The binder covers a surface of the target, a GIY-YIG domain-containing protein from Photobacterium, where a strand lies between helices and a loop near the N-terminus. It is a 64-residue minibinder that meets this surface with two helices.

Target sequence: MSEQQSDLESSESSLNTEKLWYVYLIRTRSNSLYCGVTVDVERRFKQHQTGKQGAKSLKGKGPLTLAWSECIGNKRQAMQIEYRIKRLVKAKKEALIQGKWQVTSLLDSI

Starting binder: QDYYAEGYSPRQLRAAYRVYLLNYRFYRRARRRGASRREVRSFYRNYRQAYRLYRRIYRYLRSQ

Predicted starting complex, target first:
């Protein structure tokens, strides 16, 4: 987290170690939505389902469902999308899950 | 822990290609709408990075 805030752009560009990053939404038993980012959606979702390595805010809130995911690009782009999704009202997140709008439209203004 | 390269898959190649094309579109749109030089440079970097990653995955899979 903290190393993301300093000198990332020049180092990543010169090392050519970029990975593909995804944004995802997880639905809880109470029908709430959790948003996160990862390089491997399947592995991260399993970590959330099985407990100890998942987000503490999701502990005890199963059964969990992977409601939506999308490959975004680099880490910075995925984190920017995550931030914007977290600020949306639930109805807008539900519309995203239903395919009524495309999350990549949020990348055009960064 | 992450220093072992395990390689790439055809699924990752398809995703990388889509990301490259998307970022190229963003770069072109930013130029057409007269976005600031800072924004245009940011989109240019994103598209170039995406292209390089796509090419690396492509070359890796060809060598298999």
């Amino acid at each position: 987290m903290s190393e993301q805030q300093s000198d990332l752009e020049s180092s990543e560009s010169s090392l050519n170690t970029e990975k593909l990053w995804y944004v995802y939404l997880i639905r809880t038993r109470s029908n709430s939505l959790y948003c996160g980012v990862t390089v491997d959606v399947e592995r991260r979702f399993k970590q959330h389902q099985t407990g100890k390595q998942g987000a503490k805010s999701l502990k005890g809130k199963g059964p969990l469902t992977l409601a939506w995911s999308e490959c975004i690009g680099n880490k910075r782009q995925a984190m920017q999308i995550e931030y914007r999704i977290k600020r949306l009202v639930k109805a807008k997140k539900e519309a995203l899950i239903q395919g009524k709008w495309q999350v990549t439209s949020l990348l055009d203004s960064i | 822990q992450d220093y072992y390269a395990e390689g790439y898959s055809p699924r990752q190649l398809r995703a990388a290609y889509r990301v490259y094309l998307l970022n190229y579109r963003f770069y072109r749109r930013a130029r057409r709408r007269g976005a600031s030089r800072r924004e245009v440079r940011s989109f240019y970097r994103n598209y170039r990075q995406a292209y390089r990653l796509y090419r690396r995955i492509y070359r890796y899979l060809r060598s298999q």

All structures and outcomes here are computed, and none is confirmed by experiment. Each design mutates the template, the best binder so far, and is compared with it. Mutations carry forward only where stated.

## Design 1: N23R

Binder N23, in helix 1, hydrogen bonds to target Q77. Predicted binding strength for N23R is far lower than for the template. The variant cannot be placed reliably on the target; arginine is probably too long for this polar contact.

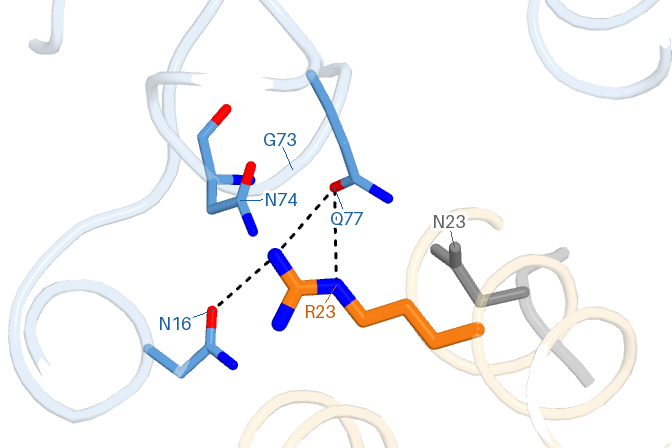
N23R near target G73, N74 and Q77, with the old side chain gray, the new one orange and target residues blue. These views use one predicted model apiece and draw its polar contacts as dashes; a bond that most other predictions lack is treated as absent in the text.

## Design 2: L53N

Binder L53, in helix 2, rests against target E18 and L20. The L53N variant is predicted to bind much less tightly than the template. No dependable complex emerges, suggesting that a polar amide cannot replace the hydrophobic contact with target L20.

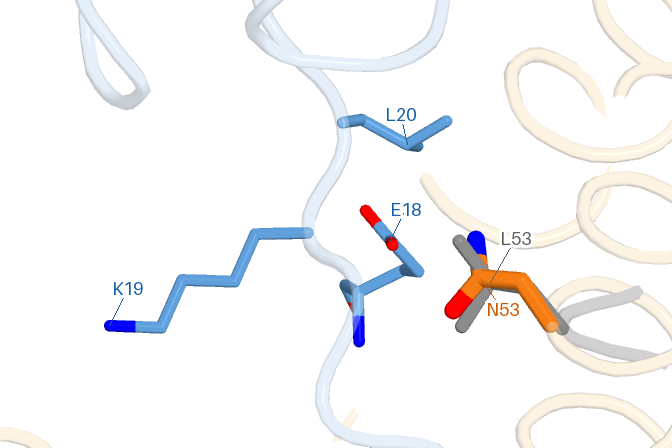
L53N overlaid on the earlier pose, beside target E18, K19 and L20.

## Design 3: V19Y

Binder V19, in helix 1, sits against target strand residues C71 and G73. Bottom line on V19Y: much poorer predicted binding. The binder's position becomes uncertain, probably because a ring cannot fit where helix and strand come so close.

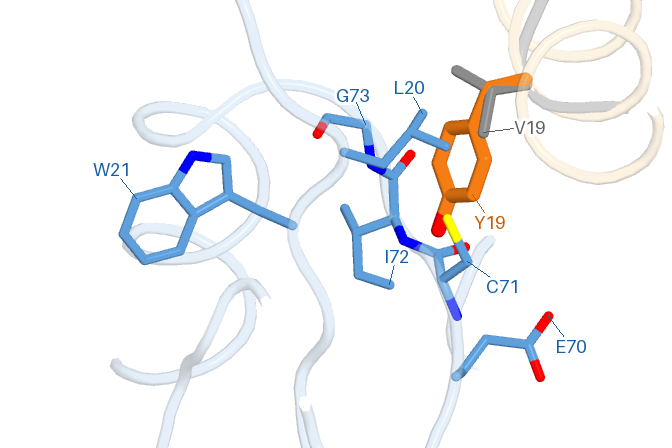
V19Y overlaid on the earlier pose, with target L20, C71, I72 and G73.

## Design 4: A35K

Binder A35 lies in a loop and makes no consistent target contact. As far as predicted binding goes, A35K is beneficial. The lysine hydrogen bonds to the backbone of target L107, and the binder shifts: its Y3 meets target V39, while its R33 loses a hydrogen bond to the target D108 backbone. Both the added reach and the shift may contribute. A35K enters the template.

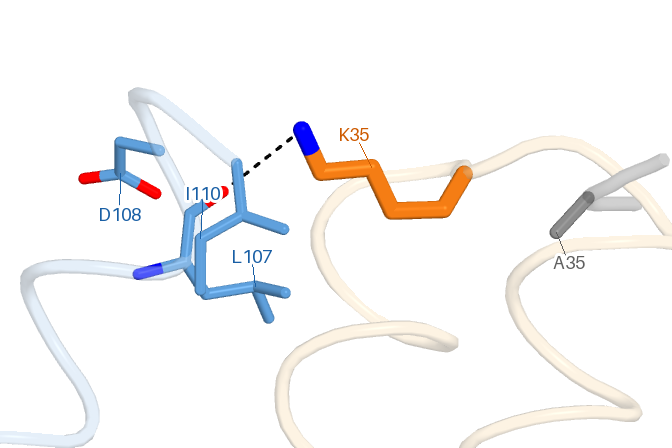
A35K near target L107, D108 and I110.

## Design 5: A16S

Binder A16, in helix 1, grazes target L20. Computed binding strength for A16S seems level with the template. Serine rests more fully on that leucine, but its polar hydroxyl probably gains little there.

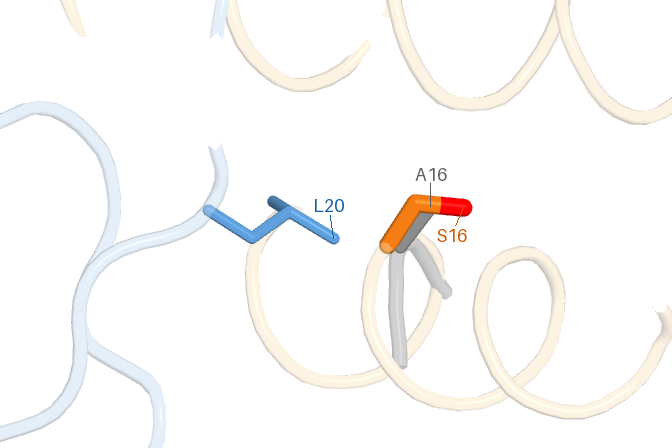
A16S beside target L20, with the old binder overlaid on the new pose.

## Design 6: R25Q

Binder R25, in helix 1, only brushes target E70 and T104. The R25Q variant is expected to bind about as tightly as the template. Glutamine keeps a faint contact with target T104, suggesting that the charge adds little here.

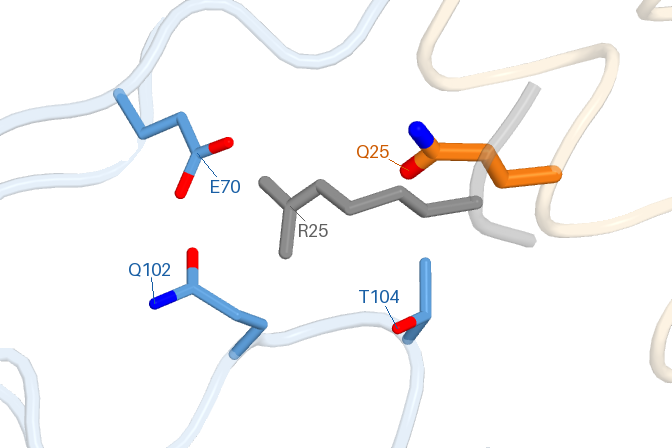
R25Q near target E70, Q102 and T104.

## Design 7: Y4L+A16F+Q49L

Binder loop residue Y4 lies against target K19 and hydrogen bonds to the target L20 backbone. Binder A16 grazes that leucine, and Q49, in helix 2, hydrogen bonds to target N74. Bottom line on Y4L+A16F+Q49L: much poorer modelled binding. No reliable arrangement is found. Lost hydrogen bonds or crowding by phenylalanine could be responsible, but the effects cannot be separated.

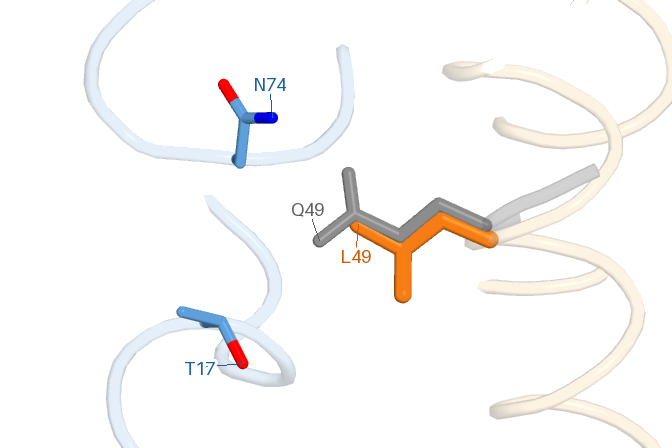
Q49L overlaid on the earlier pose, near target T17 and N74.

## Design 8: K35I+F43D+Q49L

Binder K35 hydrogen bonds to the backbone of target L107, while F43, in helix 2, leans on the same leucine. Binder Q49 hydrogen bonds to target N74. For predicted binding, this combination is strongly detrimental. The complex is too uncertain to read contacts from. A carboxylate against leucine is plausibly costly, though any of the mutations may contribute.

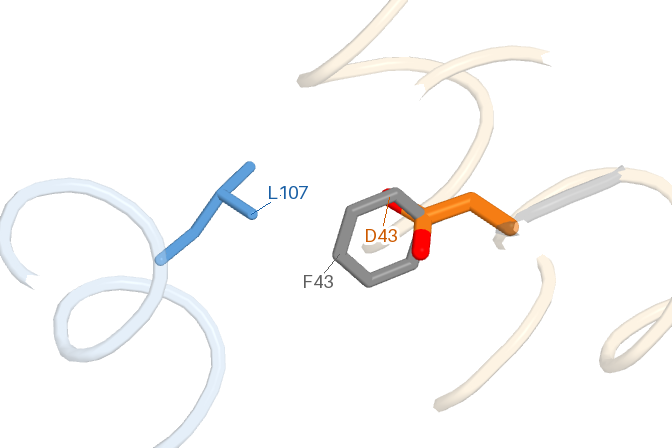
F43D overlaid on the earlier pose, beside target L107.

## Design 9: N23T

In the current template, binder N23 hydrogen bonds to target Q77 and the target I72 backbone. Predicted binding strength for N23T falls far below the template's, and the binder has no trustworthy placement. With both arginine and threonine faring badly, the site seems to need asparagine's particular length and amide geometry.

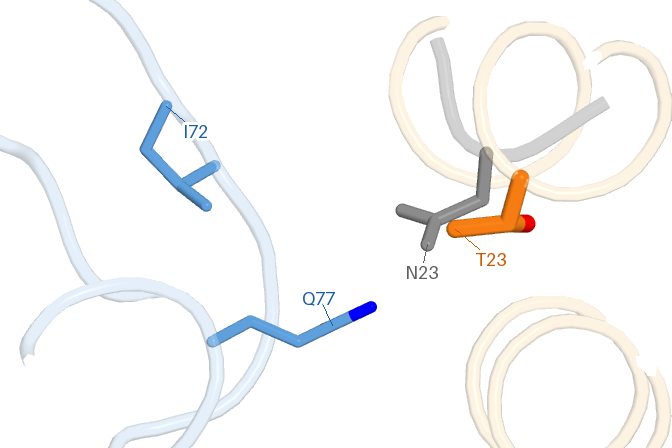
N23T near target I72 and Q77.

## Design 10: Y3F+V19N+K35A

Binder Y3 touches target K19 and V39, binder V19 nestles among target L20, C71, I72 and G73, and binder K35 bonds to the target L107 backbone. The variant is modelled as binding much less tightly than the template.

Binder F3 and A35 hold no steady contacts, while N19 keeps target L20 and C71 and hydrogen bonds to the target G73 backbone. New contacts from binder R29 and R33 do not compensate. Burying a polar amide and undoing A35K may both hurt, but no mutation is isolated.

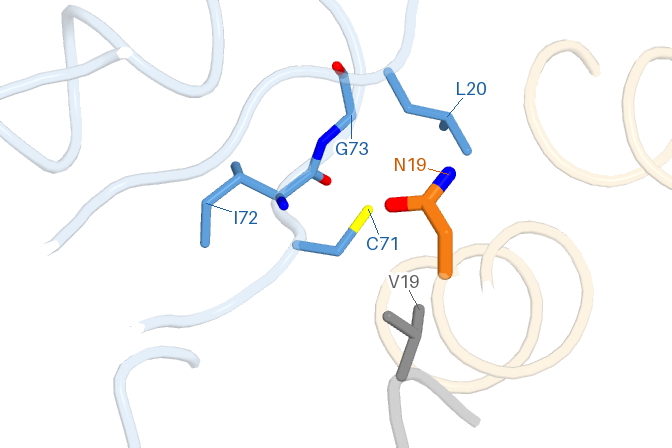
V19N among target L20, C71, I72 and G73.

## Design 11: Y8R+A16I+R33Q

Binder loop residue Y8 skims target L15 and E18, binder A16 grazes target L20, and R33, in helix 1, forms a salt bridge with target D108. Bottom line on this combination: much poorer computed binding.

Binder R8 has no steady partner, I16 presses on target L20, and Q33 hydrogen bonds to target D108. The binder shifts, gaining contacts with target I81 and Q77, but its Y3 leaves target K19 and its L53 leaves target E18 and L20. The bulkier isoleucine may pry it off this loop, though the other mutations could matter as much.

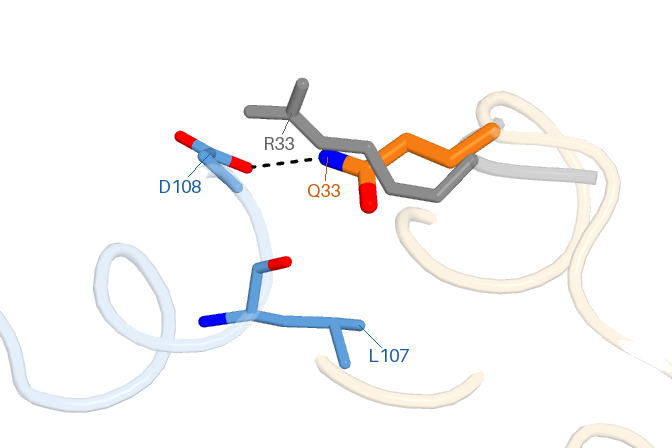
R33Q near target L107 and D108, with the old binder overlaid on the new pose.

## Design 12: R29L+N46D+Q49E

Binder R29, in helix 1, touches target T104 and L107, hydrogen bonds to the former's backbone and pairs with target D108. In helix 2, N46 rests on target Q77 and Q49 hydrogen bonds to target N74. As far as modelled binding goes, the combination is beneficial.

Binder L29 keeps the contact with target T104, and D46 adds a salt bridge to target R76 while staying on Q77. Binder E49 retains the hydrogen bond, although it nears the like charge of target E18. The new salt bridge may help, but the gain belongs to the set. All three mutations enter the template.

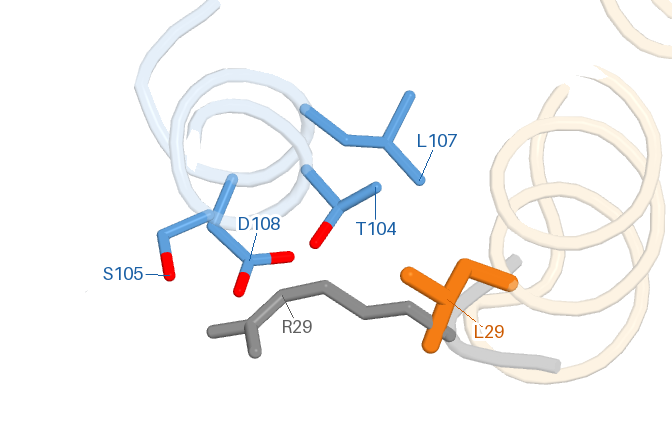
R29L near target T104, S105, L107 and D108.

## Design 13: E39I

Binder E39, in helix 2, just reaches target I110. Predicted binding strength for E39I seems level with the template. The new isoleucine settles against target I110, and binder R56 meets target E18. These contacts may be too peripheral to matter.

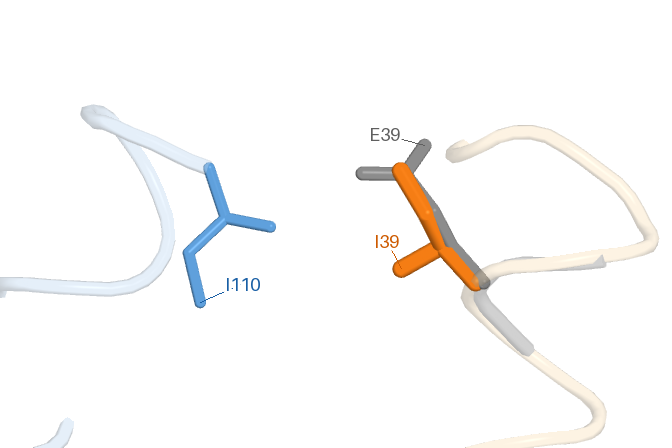
E39I beside target I110, with the old binder overlaid on the new pose.

## Design 14: Y3P

Binder Y3, in the N-terminal loop, now touches target K19 and hydrogen bonds to the target L20 backbone. The Y3P variant is predicted to bind more tightly than the template. Proline sits on target V39 and D40, and binder D2 gains a salt bridge to target K19. The ring may stiffen the loop in a shape that suits both interactions. Y3P enters the template.

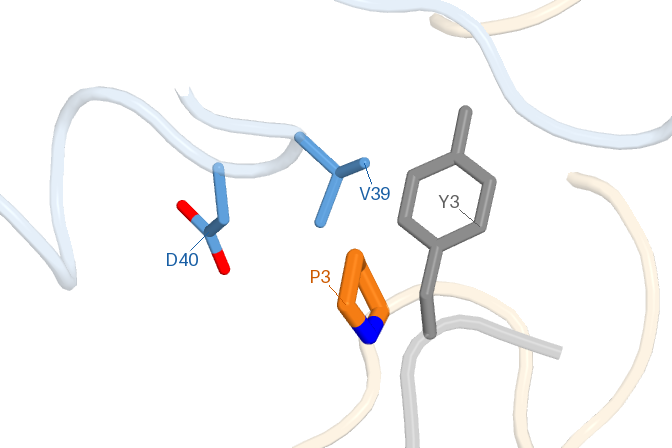
Y3P near target V39 and D40, with the old binder overlaid on the new pose.

## Design 15: L22P

Binder L22, in helix 1, lies against target I72 and V103. Bottom line on L22P: poorer predicted binding. Proline makes no lasting contact. Binder V19, N23 and F26 lose contacts with target L20, I72 and V103 respectively, while others form at target D108 and N74. Proline probably both removes hydrophobic packing and strains the helix.

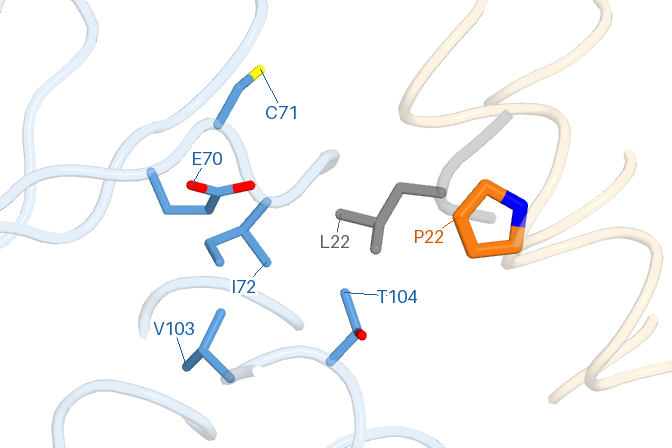
L22P near target I72, V103 and T104.

## Design 16: E49D

Binder E49 touches target T17 and hydrogen bonds to target N74. As far as computed binding goes, E49D is neutral. The shorter aspartate keeps the first contact and loses the hydrogen bond, which therefore seems dispensable.

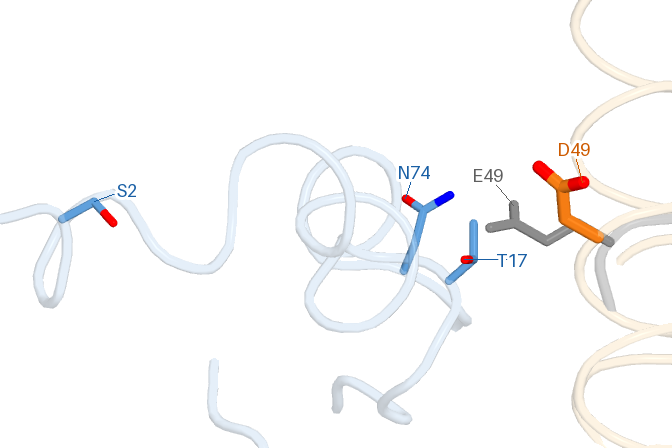
E49D near target T17 and N74.

## Design 17: R33E

Binder R33 now makes only glancing contact with target L107. Predicted binding strength for R33E is far lower than for the template, and no credible complex results. That faint contact does not explain the loss; repulsion from nearby target D108 is one possibility.

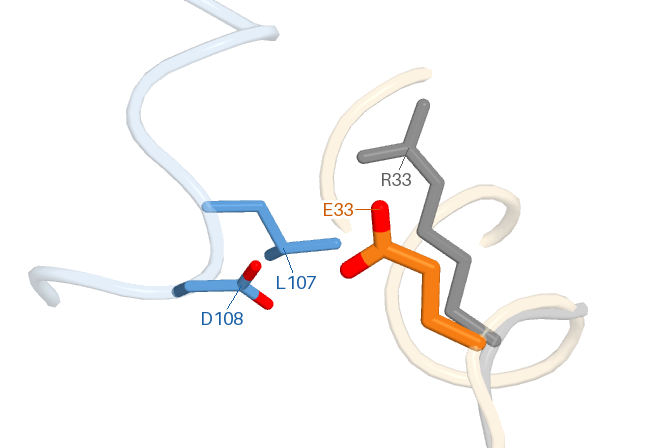
R33E overlaid on the earlier pose, near target L107 and D108.

## Design 18: D46E

Binder D46 rests on target Q77, without its earlier salt bridge. The D46E variant is expected to bind about as tightly as the template. Glutamate keeps that contact, hydrogen bonds to target N74 and pairs with target R76, while binder Y8 meets target T17. Binder V19, N23 and F26 lose the same contacts as with L22P, so gains and losses may cancel.

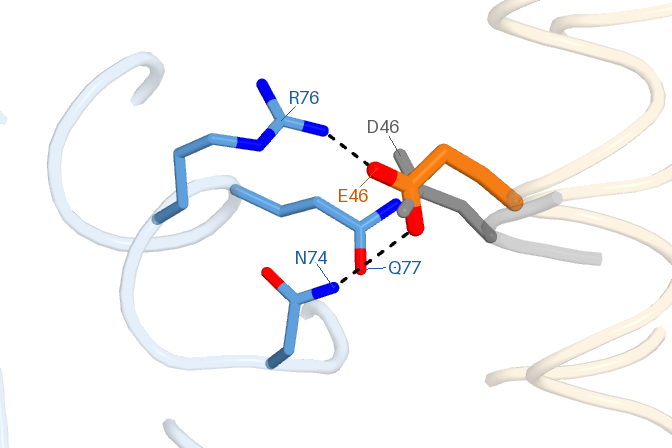
D46E near target N74, R76 and Q77.

## Design 19: D2F

Binder loop residue D2 forms a salt bridge with target K19. Bottom line on D2F: poorer modelled binding. Phenylalanine finds no stable partner, the binder Q1 backbone loses its hydrogen bond to target R43, and binder P3 leaves target D40. The salt bridge probably holds the N-terminus in place.

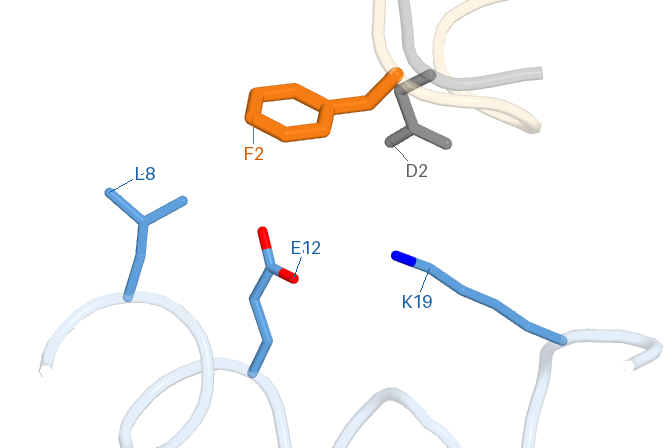
D2F near target L8, E12 and K19.

## What this target wants

The overall best is design 14, carrying Y3P+R29L+A35K+N46D+Q49E. It is predicted to bind far better than the start, with a confidently modelled interface.

Final binder: QDPYAEGYSPRQLRAAYRVYLLNYRFYRLARRRGKSRREVRSFYRDYREAYRLYRRIYRYLRSQ

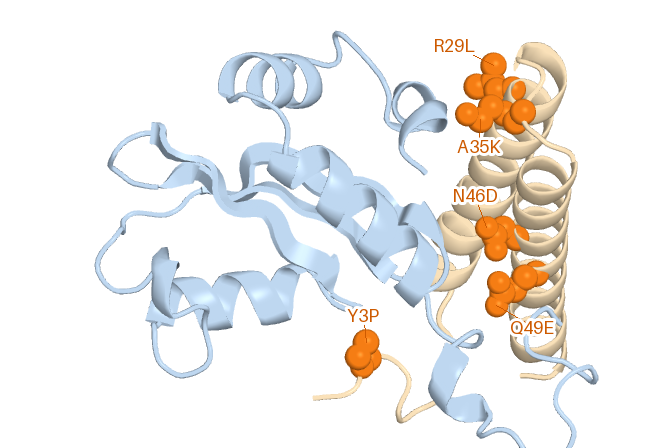
The final complex, with the target pale blue, the binder pale orange and side chains that differ from the start as orange spheres.

At the center, the predictions favor a compact valine at binder position 19 against the target strand, asparagine at 23 facing target Q77, leucine at 22 on target I72 and V103, and leucine at 53 on target L20. Binder F26 and F43 cover target L107, though neither is tested alone.

At the edges, they favor lysine at binder position 35 near target L107 and D108, proline at 3 on target V39, and aspartate at 2 opposite target K19. Leucine at 29 and acids at 46 and 49 are favored as a set. Binder positions 16, 25 and 39 tolerate the single mutations tried, without gain.

They argue against a large ring at binder position 19, arginine or threonine at 23, a polar amide at 53, proline within helix 1, giving up the charge at 2, and an acid at 33 near target D108.